# Editing a minibinder against ribonuclease VapC

The target is ribonuclease VapC from the TACK group: MFLGGKKLKKKYVLDAGILALYFAGDERAKKYIDEVYEGKAEAFMCEVNVAEFLYNYAKVFGWEAALVKHSLLRTSPIKIASIDEHLTIVAAKLKLKHYRVLSLADCYLIALAKTQGATVVTTDRNVKEAEEASTILLTVSR

The starting binder is: NEEEEYKRFQHEMVKDIRTALTNLIAIVDAAPADDDKALDLAYIIATAIRKLLAKFLKRADPGDPDWPEMESLSRDVSRLIERLEAR

A model of the two together, with the target as the first chain:
Amino acid sequence: MFLGGKKLKKKYVLDAGILALYFAGDERAKKYIDEVYEGKAEAFMCEVNVAEFLYNYAKVFGWEAALVKHSLLRTSPIKIASIDEHLTIVAAKLKLKHYRVLSLADCYLIALAKTQGATVVTTDRNVKEAEEASTILLTVSR
Amino acid sequence: NEEEEYKRFQHEMVKDIRTALTNLIAIVDAAPADDDKALDLAYIIATAIRKLLAKFLKRADPGDPDWPEMESLSRDVSRLIERLEAR
């Protein structure tokens, strides 16, 4: 993927935390999403991480507000990846290796990044420290 | 303070609802008549929008800067729901 012609686009895989930061107005998260709207990058999310975002947002803001944000996500240029056999095998192997530290959702996140040749953008230090994929960590203060 | 945080949340969510409803109407207008899954999902989202606007309107007063738009969006989403229920 990085055998670079001038047409090479950056590829990101986003976790639920990045989407939460984006909807909260975080300028760092906005930068990556803006690149996608501008056609300078592609972004992906696994359905598992979408579900993670949805329920975590709903715990704070209510189910109806979560469905509004979900609707915005589904009409955005972010590509939502379904789960297939190959992705599941890769995620399971990652979980076996990292079961003490990574959630299954983290393993699907990383598995999608490996499949797409993409960089993970995450708020989860454990994903960065796993060193399984190229990872950009957006730290949350405090 | 909590009141300021709630009003900021309300204001941003009203903008989000405006976008979501505009997109939802376009989705419904473009959907094949037999695409029951798409139309059922649209109904779920439309009813969520109506409920959320009702919660905002119940808490706010007519002097709230967002009041006119919340009422307009509430009428628009009710019309969309009526279209979806007529199917």
């Amino acid at each position: 993927m990085f055998l670079g012609g001038k047409k090479l686009k950056k590829k990101y895989v986003l976790d639920a935390g990045i989407l939460a930061l984006y909807f909260a107005g975080d300028e760092r998260a906005k930068k990556y999403i803006d690149e996608v709207y501008e056609g300078k990058a592609e972004a992906f999310m696994c359905e598992v991480n979408v579900a993670e975002f949805l329920y975590n947002y709903a715990k704070v803001f209510g189910w109806e507000a979560a469905l509004v944000k979900h609707s915005l996500l589904r009409t955005s240029p972010i590509k939502i990846a379904s789960i297939d056999e190959h992705l599941t095998i890769v995620a399971a192997k990652l979980k076996l290796k990292h079961y003490r530290v990574l959630s299954l959702a983290d393993c699907y996140l990383i598995a999608l990044a490996k499949t797409q040749g993409a960089t993970v953008v995450t708020t989860d230090r454990n994903v960065k420290e796993a060193e399984e994929a190229s990872t950009i960590l957006l730290t949350v203060s405090r | 303070n909590e009141e300021e945080e709630y009003k900021r949340f309300q204001h941003e969510m009203v903008k989000d609802i405006r976008t979501a409803l505009t997109n939802l109407i376009a989705i419904v207008d473009a959907a094949p008549a037999d695409d029951d899954k798409a139309l059922d999902l649209a109904y779920i989202i439309a009813t969520a929008i109506r409920k959320l606007l009702a919660k905002f309107l119940k808490r706010a007063d007519p002097g709230d800067p967002d009041w006119p738009e919340m009422e307009s969006l509430s009428r628009d989403v009710s019309r969309l729901i009526e279209r979806l229920e007529a199917r």

Nothing here is measured: all structures and effects on binding are a model's predictions.

1. In the starting design, the first template, binder Met13 rests against target Ala65 and Val68, while binder Asp16 forms a salt bridge with target Lys69 and touches Leu72. Binder Ala20 grazes target Val68, Ser71 and Leu72, and binder Lys51 grazes target Glu64. What do M13I, D16Q, A20M and K51H do together? By the model, they make binding far less likely. No reliable pose emerges, so the lost charge at 16 and the altered shapes at 13 and 20 are only possible causes.

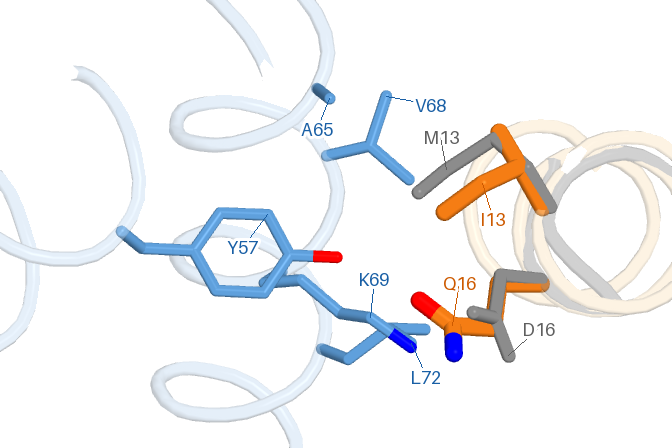
M13I and D16Q, overlaid on the template's pose, with old side chains gray, new ones orange, and target Tyr57, Ala65, Val68, Lys69 and Leu72 blue. Throughout, dashed lines are the polar contacts of just the one model drawn; the text counts only contacts that most of the models share.

2. Binder Phe9 lies against target Phe61, and binder Met13 against target Ala65 and Val68. What follows from F9N with M13F? The variant is far less likely to bind, according to the model, which cannot place it with confidence. Asparagine gives up an aromatic contact, and a rigid ring may not fit where flexible methionine does; either could be responsible.

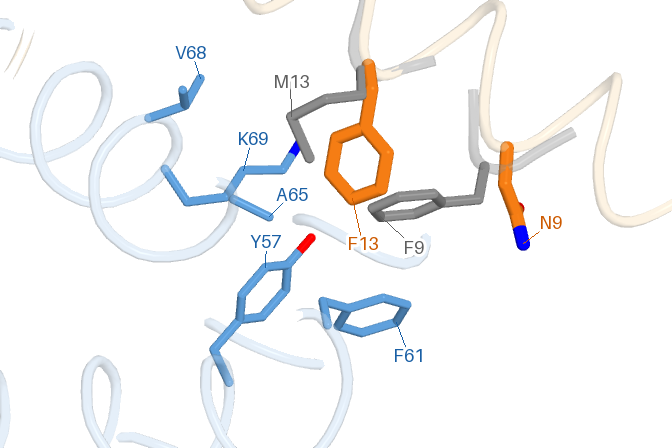
M13F and F9N beside target Tyr57, Phe61, Ala65, Val68 and Lys69.

3. Binder Met13 covers target Ala65 and Val68. On the binder's second helix, Ile45 meets target Ser71, while Ile44 and Lys51 just reach target Leu67 and Glu64, respectively. How do M13Y, I44M, I45Q and K51M fare? The predicted chance of binding falls sharply, and the pose is uncertain. A ring at 13 may again cause crowding, though three other edits cloud that reading.

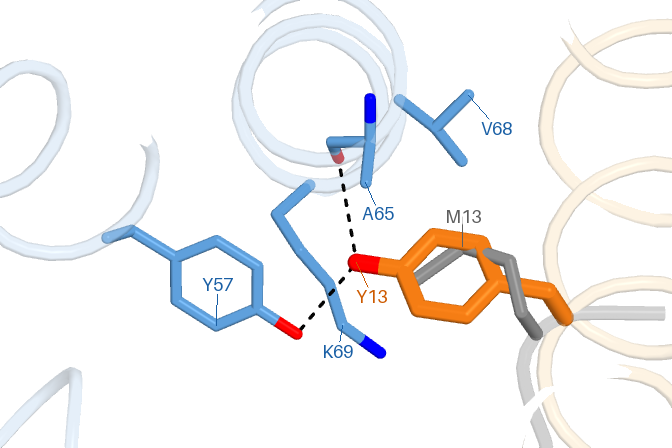
M13Y beside target Tyr57, Ala65, Val68 and Lys69.

4. Leu39 and Ser74, on the binder's second and third helices, make no lasting contact with the target. What is the effect of L39F with S74L? The model finds binding about as likely as before, and the template stays. Neither new residue engages the target. Elsewhere, binder Lys51 gains a salt bridge to target Glu64 and binder Ile45 loses target Ser71, changes that may offset each other.

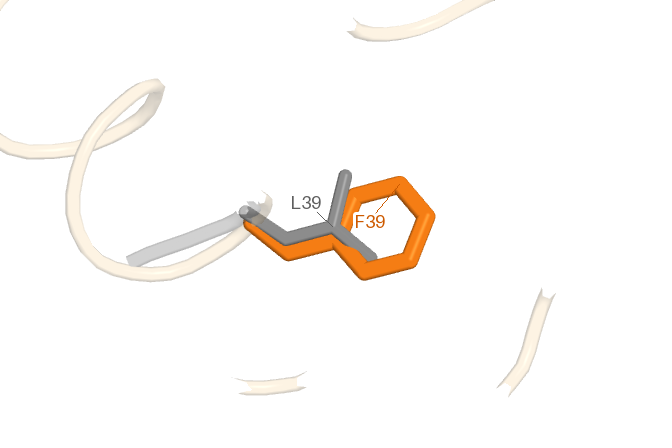
L39F, with no target residue near enough to draw.

5. Arg8, on the binder's first helix, has no stable target partner, and neither does binder Ser74. What about R8A with S74L? This pair is less likely to bind, by the model. Both positions remain without partners, so contacts do not explain the drop. Since S74L also appears in the neutral trial 4, suspicion leans toward R8A, though it is not tested alone.

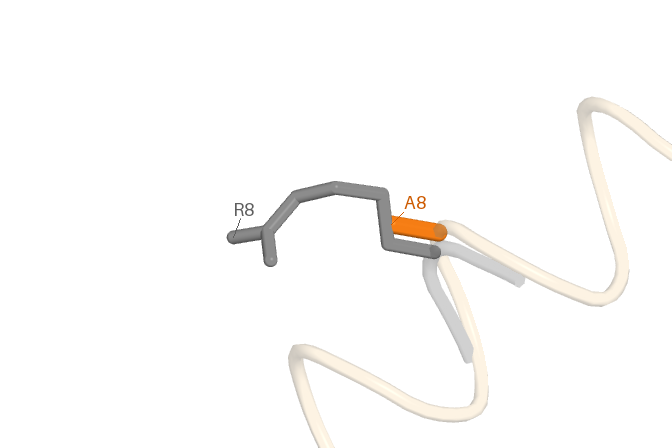
R8A, with no target residue within drawing range.

6. Binder Asp16 pairs with target Lys69 and touches Leu72, while binder Ile27 skims target Thr75. What comes of D16I with I27Y? Binding becomes much less likely in the model, and no dependable pose is found. Isoleucine cannot pair with a positively charged lysine, a plausible cost, but the tyrosine may contribute too.

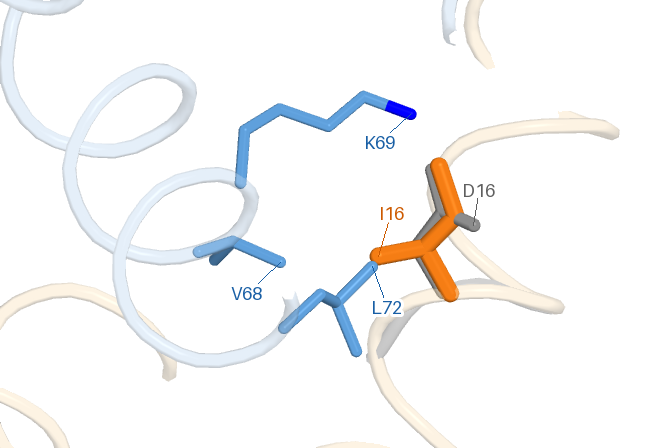
D16I, overlaid on the template's pose, beside target Val68, Lys69 and Leu72.

7. With binder Phe9 against target Phe61 and binder Ile27 at the edge of target Thr75, what do F9Y and I27Y bring? The model rates this variant far less likely to bind. Binder Tyr9 still meets target Phe61, while binder Tyr27 holds no contact. The added hydroxyl at 9 may suit a nonpolar patch poorly, or I27Y, shared with trial 6, may be at fault.

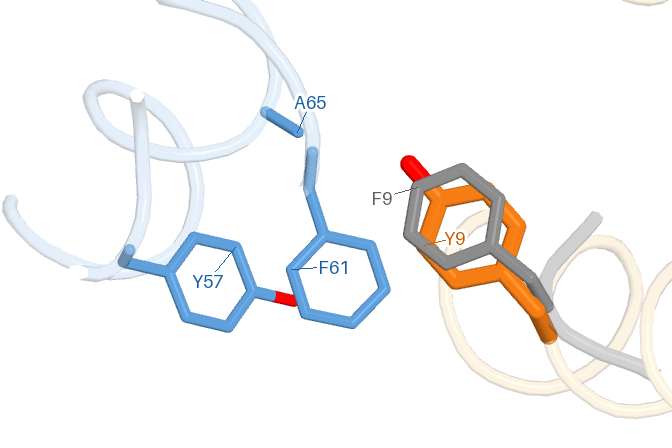
F9Y beside target Tyr57, Phe61 and Ala65.

8. On the binder's second helix, Ala38 has no regular target contact and Ile45 touches target Ser71. How do A38V and I45L fare? The design is far more likely to bind, by the model, and becomes the template with both edits. Binder Leu45 keeps target Ser71 and adds Leu67, while binder Val38 stays out of contact. Leucine branches farther from the backbone than isoleucine, which may improve its reach and generally suits a helix. That makes I45L the likelier cause, although it is not isolated.

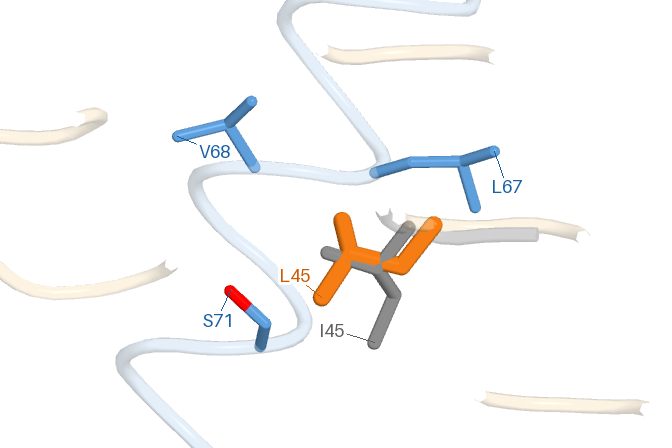
I45L beside target Leu67, Val68 and Ser71.

9. Glu5 on the binder's first helix and Leu39, Leu41 and Leu57 on its second all lack persistent target contacts. What do E5A, L39F, L41N and L57M do? They make binding more likely, the model predicts, and all four enter the template. None engages the target, but binder Leu45 now also reaches target Val68. A small shift in how the helices sit could explain this; no single edit can take the credit.

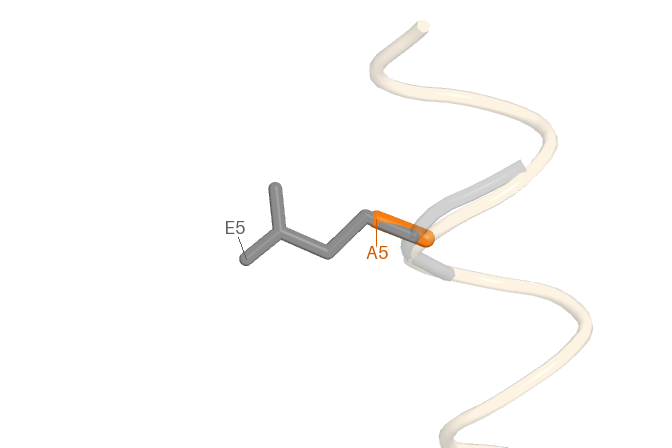
E5A, with no target residue close enough to show.

10. On the binder's first helix, Ile17 presses against target Val68, and Ala20 brushes target Val68, Ser71 and Leu72. What happens with I17Y and A20W? The modelled likelihood of binding drops steeply. The binder sits differently, with its Tyr17 out of contact and its Trp20 on target Phe61. Two large rings probably cannot fit where the helix lay close to the target.

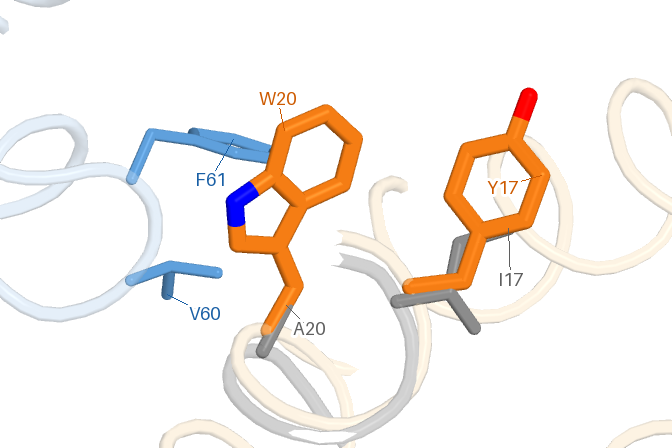
A20W and I17Y beside target Val60 and Phe61, with the template overlaid on the variant's pose.

11. Binder Phe9 touches target Phe61, and in this template binder Lys51 lies against target Glu64 and forms a salt bridge with it. What results from F9L with K51H? By the model, the variant is less likely to bind. Binder Leu9 retains target Phe61, and binder His51 still touches target Glu64, with a hydrogen bond replacing the salt bridge. The partners survive, but a smaller nonpolar surface and a mostly uncharged side chain may serve them less well.

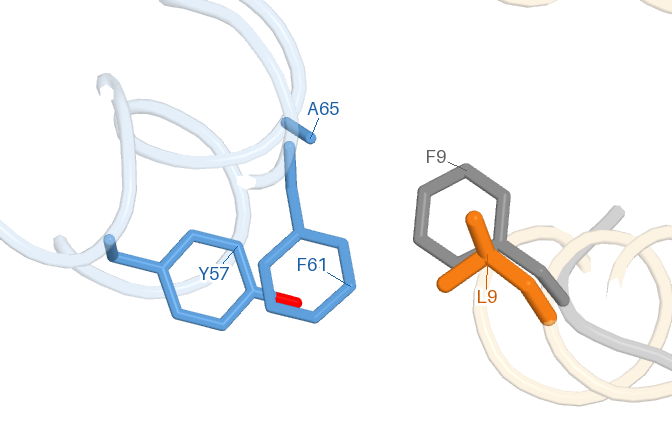
F9L beside target Tyr57, Phe61 and Ala65.

12. Along the binder's first helix, Phe9 meets target Phe61, Met13 meets target Ala65 and Val68, Asp16 meets target Lys69 and Leu72, and Asn23 hydrogen-bonds to target Thr75. How do F9I, M13L, D16Y and N23E turn out? Binding is predicted to be far less likely. With no trustworthy pose, the cause is unclear, though changing four contacting residues, including a charged partner, probably disrupts this helix's fit.

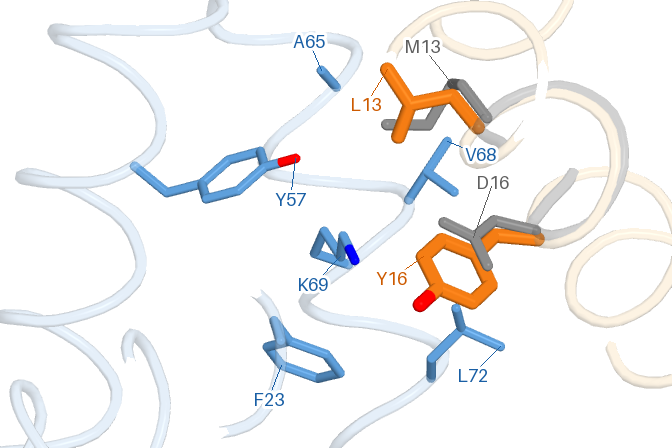
D16Y and M13L beside target Phe23, Tyr57, Ala65, Val68, Lys69 and Leu72.

13. Binder Ala20 lightly touches target Val68, Ser71 and Leu72, and binder Leu45 sits among target Leu67, Val68 and Ser71. What follows from A20W with L45F? The model judges the variant about equally likely to bind, and the template is kept. The pose changes, however: binder Trp20 meets target Val60 and Phe61, and binder Phe45 meets target Ala20, Asn56, Tyr57, Val60 and Phe61. The rings seem to find another nonpolar patch, so this result does not show that they fit the original one.

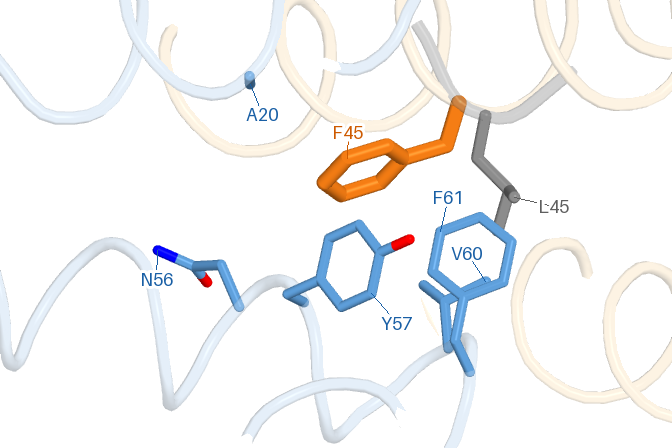
L45F beside target Ala20, Asn56, Tyr57, Val60 and Phe61, with the template overlaid on the variant's pose.

14. Binder Phe9, Met13 and Asp16 together cover target Phe61, Ala65, Val68, Lys69 and Leu72, while binder Leu52 rests on target Glu64 and Ala65. What do F9V, M13V, D16N and L52M yield? They yield a design much less likely to bind, by the model. The binder moves, and none of the four new residues holds a contact. The valines may be too short, and asparagine lacks the charge that suits target Lys69.

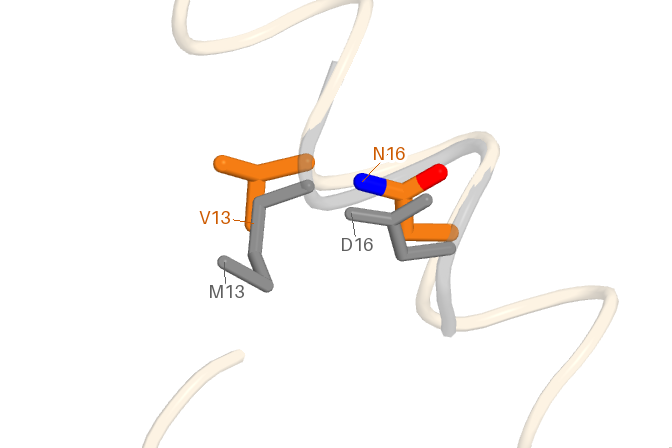
M13V and D16N, with the template overlaid on the variant's pose and no target residue near enough to draw.

15. Binder Met13 contacts target Ala65 and Val68. On the binder's second helix, Ile44 grazes target Leu67, Ala48 nestles against target Glu64 and Leu67, and Lys55 forms a salt bridge with that glutamate. What about M13L, I44W, A48I and K55Y? The computed chance of binding is far lower. Binder Leu13 keeps only target Ala65; binder Ile48 keeps both partners, but Trp44 and Tyr55 have none. Binder Leu45 also loses target Leu67 and Val68, and binder Leu52 loses target Ala65. Extra bulk at 48 may prop the helix away, compounding the lost salt bridge.

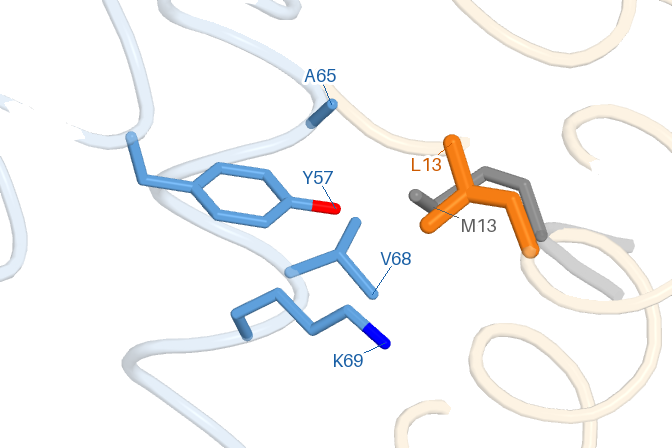
M13L beside target Tyr57, Ala65, Val68 and Lys69.

16. Binder Phe9 leans on target Phe61, and binder Asp16 pairs with target Lys69 while touching Leu72. How does F9L with D16L fare? The model makes it far less likely to bind. Binder Leu9 loses contact, and binder Leu16 touches both partners without a salt bridge. The milder drop in trial 11, which also includes F9L, suggests that the charge at 16 matters.

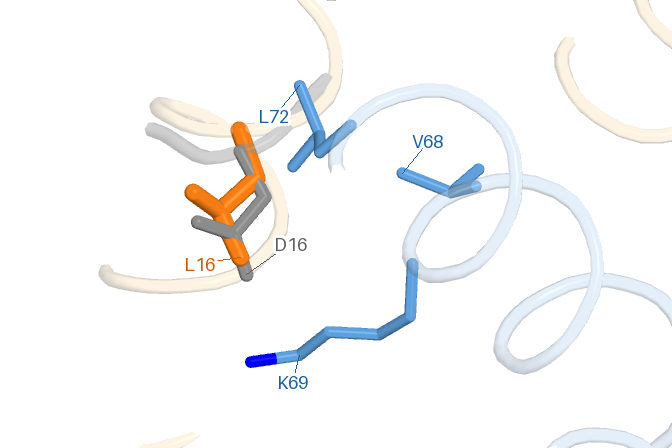
D16L beside target Val68, Lys69 and Leu72.

The best design is the template from trial 9, carrying E5A, A38V, L39F, L41N, I45L and L57M. Its interface is confidently predicted, and by the model it is far more likely to bind than the starting design.

Its sequence is: NEEEAYKRFQHEMVKDIRTALTNLIAIVDAAPADDDKVFDNAYILATAIRKLLAKFMKRADPGDPDWPEMESLSRDVSRLIERLEAR

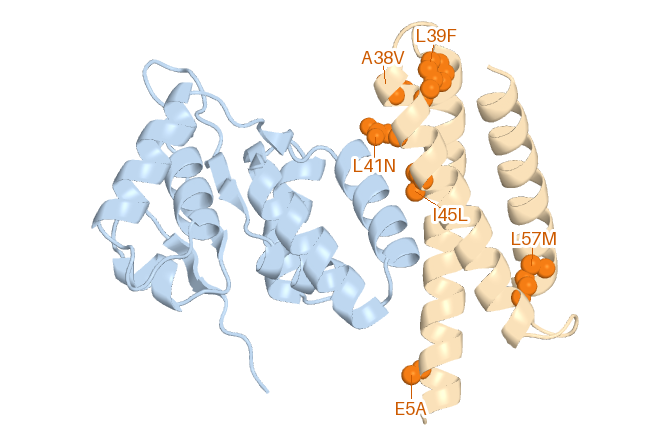
The final complex, with the target pale blue, the binder pale orange and side chains that differ from the start as orange spheres.

The predictions favor two binder helices covering the target's helical surface from Phe61 to Thr75. On the first, they favor phenylalanine at 9 for target Phe61, flexible methionine at 13 for target Ala65 and Val68, and a negative charge at 16 for target Lys69. Binder Ile17, Thr19 and Asn23 complete that face against target Val68, Leu72 and Thr75. On the second, they favor leucine at 45 for target Leu67, Val68 and Ser71, a small residue at 48, leucine at 52, and lysines at 51 and 55 for target Glu64.

They disfavor designs that remove these charge pairs, replace binder Phe9 or Met13, put tyrosine at 27, or place large rings at both 17 and 20. Because every trial combines edits, each single-position preference remains an inference.